Researcher: The surface this nanobody covers, on a putative acetyltransferase from Sphingobacterium, spans an aromatic patch of strands, neighbouring helices and the C-terminal tail.

The target is: MEKITFRFGTLHDIVSLQELFVGTIKSICIQDYSAEQVAVWSSGSENMQRWTQVLTEQYVLIAVLNNSIVGFCTLAEGRYIDLFFVHKDYQGQKIASQLYQYIEAEARRQNTDRLTADVSKTAKPFFIKMGFTTVKEQEVILKDVAFINYKMVKAITPNQNSACFGL

The starting binder, numbered sequentially rather than by an antibody scheme, is: QVQLQESGGGLVQPGGSLRLSCIASGRTEGIIIMGWFRQVPGKERTFVSGIDIFSKRTYYVNSVKGRFTISRDRAKNTVYLQMNSLKPEDTAVYYCAAKLQFDDGPYWGQGTQVTVSS

The two are predicted to dock like this:
């Protein structure tokens, strides 16, 4: 039995990550968002400039099980969790927790003392379980459609003054 | 596996400048930090400068701050070390280093000699 493995994302993964993004939103987020909201949110997969920037500028971590991409997450500037998605067919298998452990370790390595995220209704319970607290509920407008999400934060202890190579 | 190839070393007078380059090739998608160490004969390699691939943050040992600048050309998968106001104590073999997220590390280049002498 193969275990979950992890690697960084590259531009070659862009289509697969977009498919996972859309599939998760359309299958899992419908319990917390309207059909119109799901359609608008999932249409974000069409923004190739954003996806290219994410994959070239952010810490992009991909979880793989049985040669299939089963989840991914991204960290911007060592402090902001931008994207966090687990495949619809692999929920409840600790994939999210393992992805988060890597994200937090990377933030600490980058000398970050506070993680932040703008968290969907669907993902909020997971972030609470990981130790985030809600700063505020907020309304976000995408293509004239309003969404409720949550600005959440977690204090963390950065790695000490160790060299950036950790030697 | 990752291969690192340095260039740009040489002989220069005190107060002079050199620019070192390091090209990364192979399985470079796992690199999280690139940078430079230097080694004087009979001593261990010591950290000079580093750049975090994702945060773009730069790091310098105190003795080179204000004189050395690390930068990255993502399109060429290359990291540079601009060394200005060179001093005799900067004389060393300079090694490019890369740290990968999922491998023990770091990976090293073959080194390039920098000699600062009148």

Modeller: The structures here are computed, and every effect on binding is a prediction, not a measurement. Each mutant is built on and compared with the best design so far, the incumbent.

Researcher: Binder Ile33 touches target Cys164 and Phe165, Ser55 meets target Gln110, and Gln101 contacts target Phe8 and hydrogen-bonds to target Tyr59. How does binding shift, if at all, with I33E+S55G+Q101L?

Modeller: Predicted binding stays about level, so the incumbent stays. Glu33 adds a salt bridge to target Arg109 and a hydrogen bond to the tail's backbone. Gly55 nearly loses contact, and Leu101 trades target Tyr59 for Tyr102. Gains and losses may cancel.

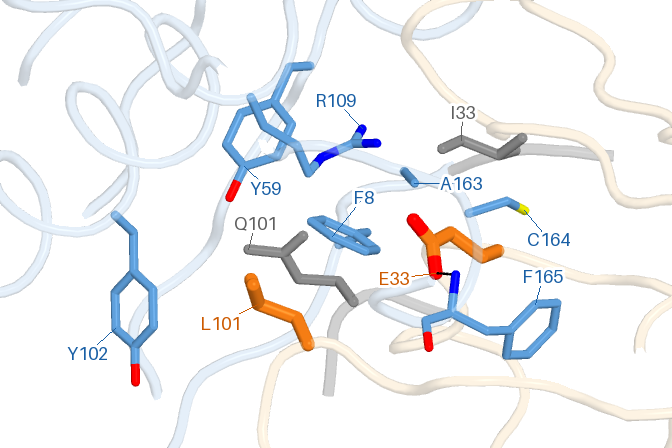
Q101L and I33E near target Phe8, Arg109 and Phe165, with old side chains gray, new ones orange and target residues blue. In every panel, a dashed line is a polar contact in that particular model; the text goes by what most predictions agree on, which may be fewer bonds.

Researcher: Binder Glu29 grazes target Phe8, while binder Phe102 lies against target Phe6, Arg7, Phe8, Leu61 and Tyr102. Does E29D+Q101L+F102L make the association less stable?

Modeller: Yes, it is predicted to be less stable, and the mutant is dropped. No reliable arrangement emerges, so contacts cannot explain it. Leucine may cover that largely hydrophobic patch less well than phenylalanine.

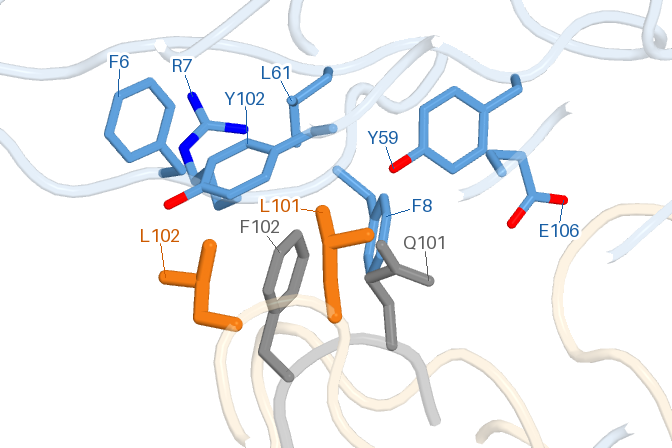
Q101L and F102L beside target Phe6, Phe8, Leu61 and Tyr102.

Researcher: Binder Asp52 forms a salt bridge with target Arg109 but sits near target Glu106, a like charge. Is D52N+Q101L+F102L stronger, weaker or unchanged?

Modeller: Much weaker in the prediction, and again its placement is uncertain. The shared leucine pair is a suspect, though it is not isolated. The starting design remains the incumbent.

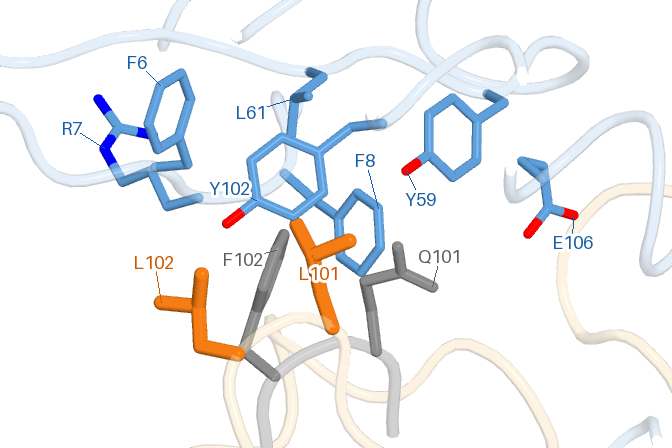
Q101L and F102L with target Phe8, Tyr59, Tyr102 and Glu106.

Researcher: Which way does binding move with E29D alone, at the CDR1 position that grazes target Phe8?

Modeller: Predicted binding moves upward, making this the incumbent. Asp29 rests against target Arg7, and its backbone hydrogen-bonds to that of Phe8. The charge is unchanged, so the shorter side chain probably helps the loop settle along the strand.

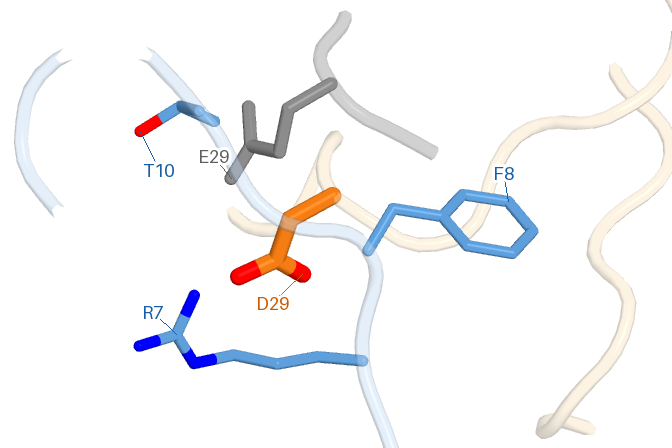
E29D beside target Arg7, Phe8 and Thr10.

Researcher: In CDR1, Gly30 skims target Phe8, and Ile32 contacts target Phe8 and Arg109. Does G30L+I32S destabilize the complex?

Modeller: No, the modelled complex becomes more stable, and both replacements are kept. Leu30 leans on target Arg7, which now forms a salt bridge with binder Asp29. Ser32 retains the Phe8 contact. Better coverage of Arg7 may help, but neither replacement can be credited alone.

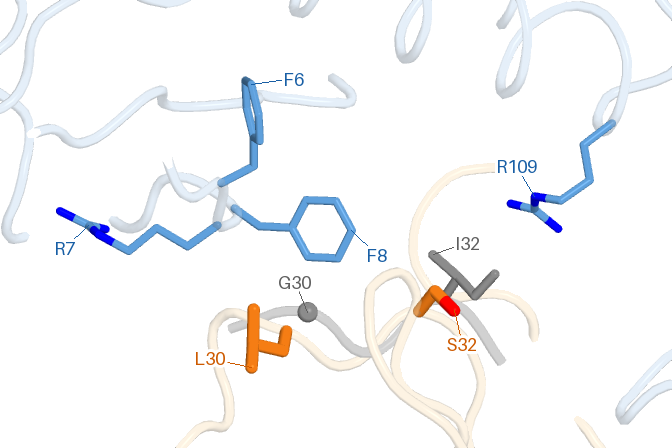
I32S and G30L near target Arg7, Phe8 and Arg109.

Researcher: Binder Ser32 and Gln101 touch target Phe8, Gln101 bonds to target Tyr59, and binder Phe102 covers the hydrophobic patch. Where does S32N+Q101L+F102D belong: stronger, weaker or unchanged?

Modeller: Much stronger, by prediction, and it becomes the incumbent. Leu101 takes over the patch of target Phe6, Phe8, Leu61 and Tyr102. Asp102 hydrogen-bonds to target Tyr102, and Asn32 to target Arg109. Earlier mutants containing Q101L show no gain, so context seems to matter: a polar neighbour may leave the patch free for Leu101, whereas phenylalanine or leucine competes for it.

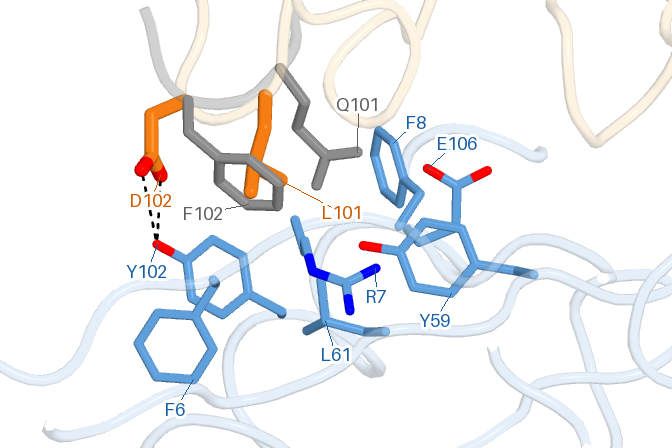
Q101L and F102D among target Phe6, Phe8, Leu61 and Tyr102.

Researcher: Binder Asp52 still lies by target Glu106 and Arg109, Lys56 brushes target Glu57, and binder Asp104 has no lasting contact. How does binding shift with D52R+K56R+D104E?

Modeller: Upward in the prediction, and all three are carried forward. Arg52 forms a salt bridge with target Glu106 and touches Gln110, while binder Asn32 switches its hydrogen bond to Glu106. Arg56 and Glu104 add no contacts. Turning repulsion into attraction is the likeliest reason, though D52R is not isolated.

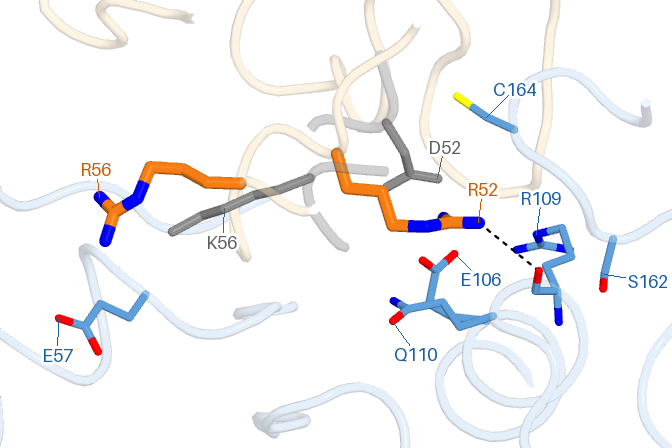
D52R and K56R near target Glu57, Glu106, Arg109 and Gln110.

Researcher: Binder Leu101 sits against target Phe6, Phe8, Leu61 and Tyr102. Does L101K make the association less stable?

Modeller: Yes, far less stable as modelled, so leucine stays. The mutant has no dependable placement. Burying a charge among hydrophobic side chains costs it its surrounding water, which probably explains the loss.

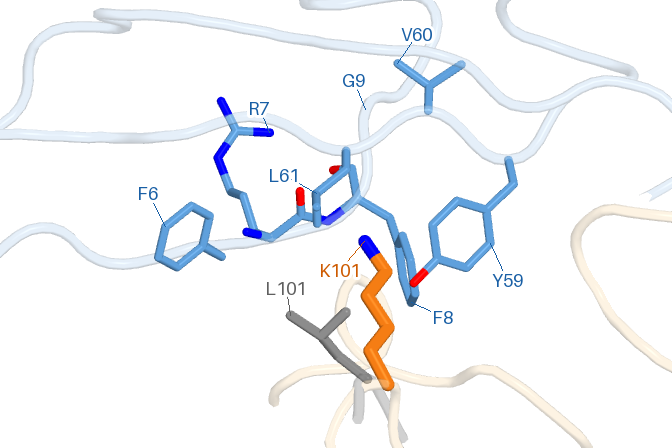
L101K, laid onto the earlier design's pose, near target Phe6, Phe8 and Leu61.

Researcher: Asp103 in CDR3 rests against target Arg109. Would you class D103W as stronger, weaker or unchanged?

Modeller: A far weaker predicted binder, so it is set aside. Trp103 still touches Arg109, and the contacts do not explain the drop. A small acid may suit that positive neighbour, or the loop's shape, better than a bulky ring.

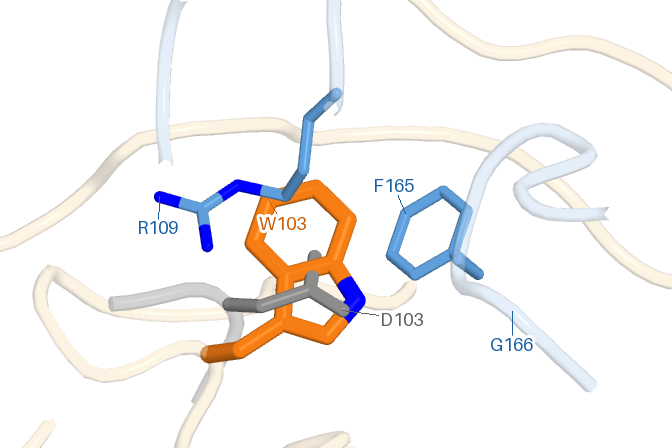
D103W beside target Arg109, Phe165 and Gly166.

Researcher: Binder Asp29 holds target Arg7 and Phe8, Gly35 just reaches target Phe165, and binder Tyr59 touches target Cys164. What does D29S+G35A+Y59N do to binding?

Modeller: Computed binding shifts downward, and the incumbent holds. Ser29 keeps the strand contacts, Ala35 meets Phe165, and Asn59 contacts target Gly166 and Leu167. Binder framework residues Phe37 and Phe47 both lose Leu167, so the tail may be drawn into a poorer position.

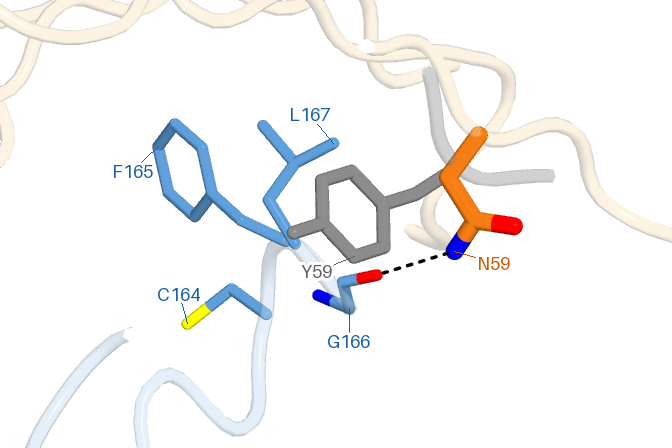
Y59N beside target Cys164, Gly166 and Leu167.

Researcher: Binder Asn32 touches target Phe8 and hydrogen-bonds to Glu106. Is the complex less stable with N32D?

Modeller: Yes, predicted stability falls, so asparagine stays. Asp32 keeps the Phe8 contact but puts a negative charge beside target Glu106, and binder Arg52 loses its salt bridge there. Size hardly changes, which points to repulsion and the missing hydrogen-bond donor.

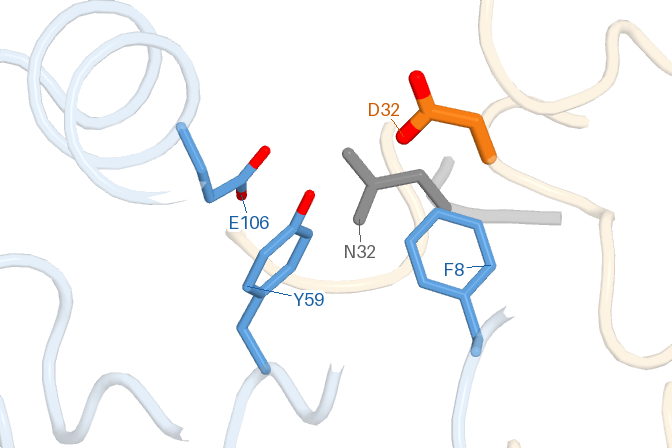
N32D near target Phe8, Tyr59 and Glu106.

Researcher: Binder Gly35 and Ala98 make only glancing contact with target Phe165. Sort G35F+A98F for me: stronger, weaker or unchanged?

Modeller: Far weaker as computed, and neither is kept. Phe35 contacts target Phe165, Phe98 finds no steady partner, and binder Ala97 loses Phe165. Two added rings may crowd the tail's resting place or strain the nanobody itself.

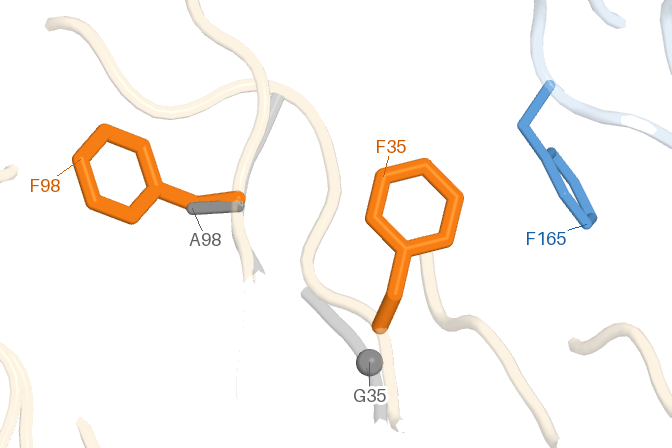
G35F and A98F with target Phe165.

Researcher: Binder Arg57 has no persistent target contact, and binder Ala97 lies against target Phe165. Does binding shift with R57S+A97L?

Modeller: It is expected to shift downward, leaving the incumbent in place. Ser57 makes no steady contact, while Leu97 loses Phe165 and only brushes target Leu167. Alanine may leave room for the target's ring that leucine takes up, although R57S could contribute.

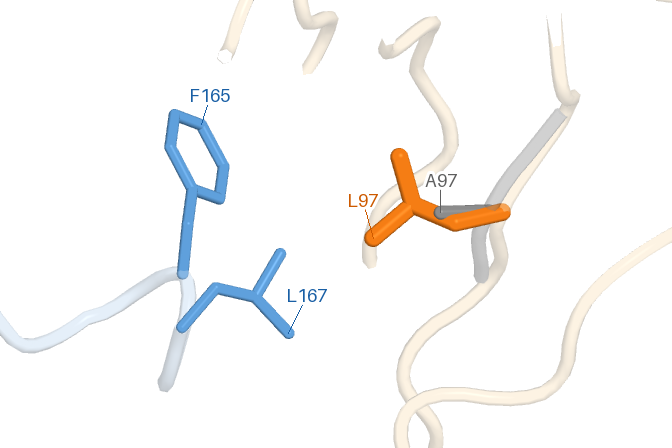
A97L near target Phe165 and Leu167.

Researcher: Binder Asp29 lies along target Arg7 and Phe8, Asn32 bonds to target Glu106, and binder Arg57 is unengaged. Does D29I+N32L+R57L loosen the association?

Modeller: Yes, the predicted association is less stable, and the mutant is dropped. Ile29 preserves the strand contacts and Leu57 reaches target Gln110. Leu32 touches Phe8 but cannot hydrogen-bond to Glu106 through its side chain, a plausible cause that agrees with N32D.

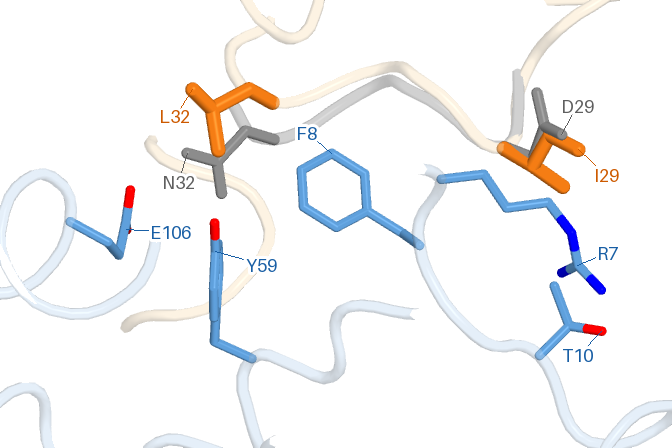
N32L and D29I near target Arg7, Phe8 and Glu106.

Researcher: Binder Phe54 contacts target Phe8, Gln58 and Tyr59, binder Lys99 touches target Phe165, and binder Pro106 now has no steady partner. Is F54P+K99E+P106H stronger, weaker or the same?

Modeller: Weaker, as modelled, so nothing is carried forward. Pro54 loses Gln58, Glu99 keeps Phe165, and His106 touches target Ala163 and hydrogen-bonds to the Cys164 backbone. Losing the aromatic ring or constraining CDR2 with proline may outweigh those gains, but the effects cannot be separated.

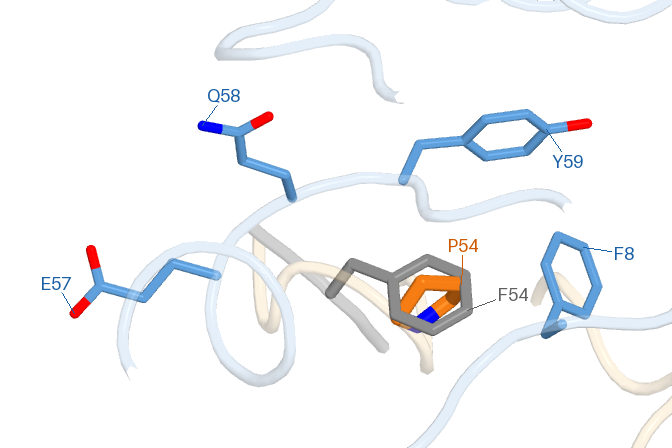
F54P beside target Phe8, Gln58 and Tyr59.

Researcher: Binder Arg27 grazes target Arg7, binder Asp29 rests on it, and Arg52 pairs with target Glu106. How does binding respond to R27H+D29T+R52Y?

Modeller: Predicted binding falls sharply, and the incumbent stands. His27 has no steady contact, and Thr29 keeps the backbone bond but loses Arg7. Tyr52 touches target Gln110 and Cys164 without the salt bridge. Losing complementary charges at both Arg7 and Glu106 may be responsible.

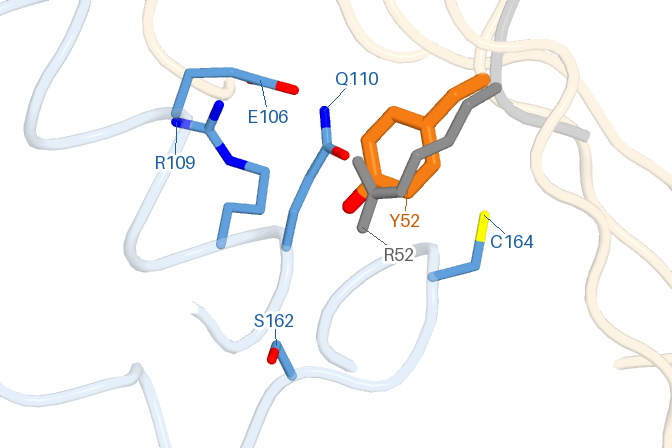
R52Y near target Glu106, Gln110 and Cys164.

Researcher: Which design is best overall?

Modeller: The one carrying E29D+G30L+I32N+D52R+K56R+Q101L+F102D+D104E. It is predicted to bind far better than the start, with a confidently modelled interface.

Its sequence is: QVQLQESGGGLVQPGGSLRLSCIASGRTDLINIMGWFRQVPGKERTFVSGIRIFSRRTYYVNSVKGRFTISRDRAKNTVYLQMNSLKPEDTAVYYCAAKLLDDEGPYWGQGTQVTVSS

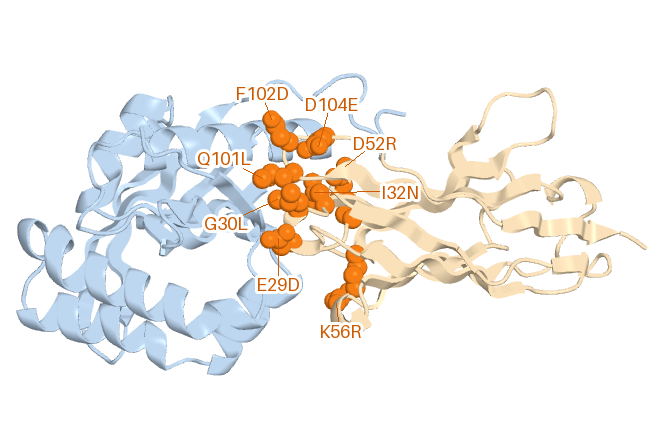
The whole final complex, with the target pale blue, the binder pale orange and side chains that differ from the start as orange spheres.

Researcher: What does this target want from a binder?

Modeller: The predictions favor a hydrophobic side chain on target Phe6, Phe8, Leu61 and Tyr102, best supplied here by binder Leu101 with polar Asp102 beside it. They favor binder Asp29 and Leu30 against target Arg7, a backbone bond to target Phe8, and binder Phe54 nearby. Target Glu106 suits a hydrogen-bond donor at binder position 32 and a positive charge at 52, while target Arg109 suits binder Asp103. The tail's Phe165 and Leu167 rest on binder Phe37 and Phe47, apparently helped by small residues at 35, 97 and 98.

On the binder, the predictions disfavor lysine at 101, an acid at 32 and tryptophan at 103. Less certainly, because those replacements come in groups, they also argue against adjacent leucines at 101 and 102 and added bulk beneath the target's tail.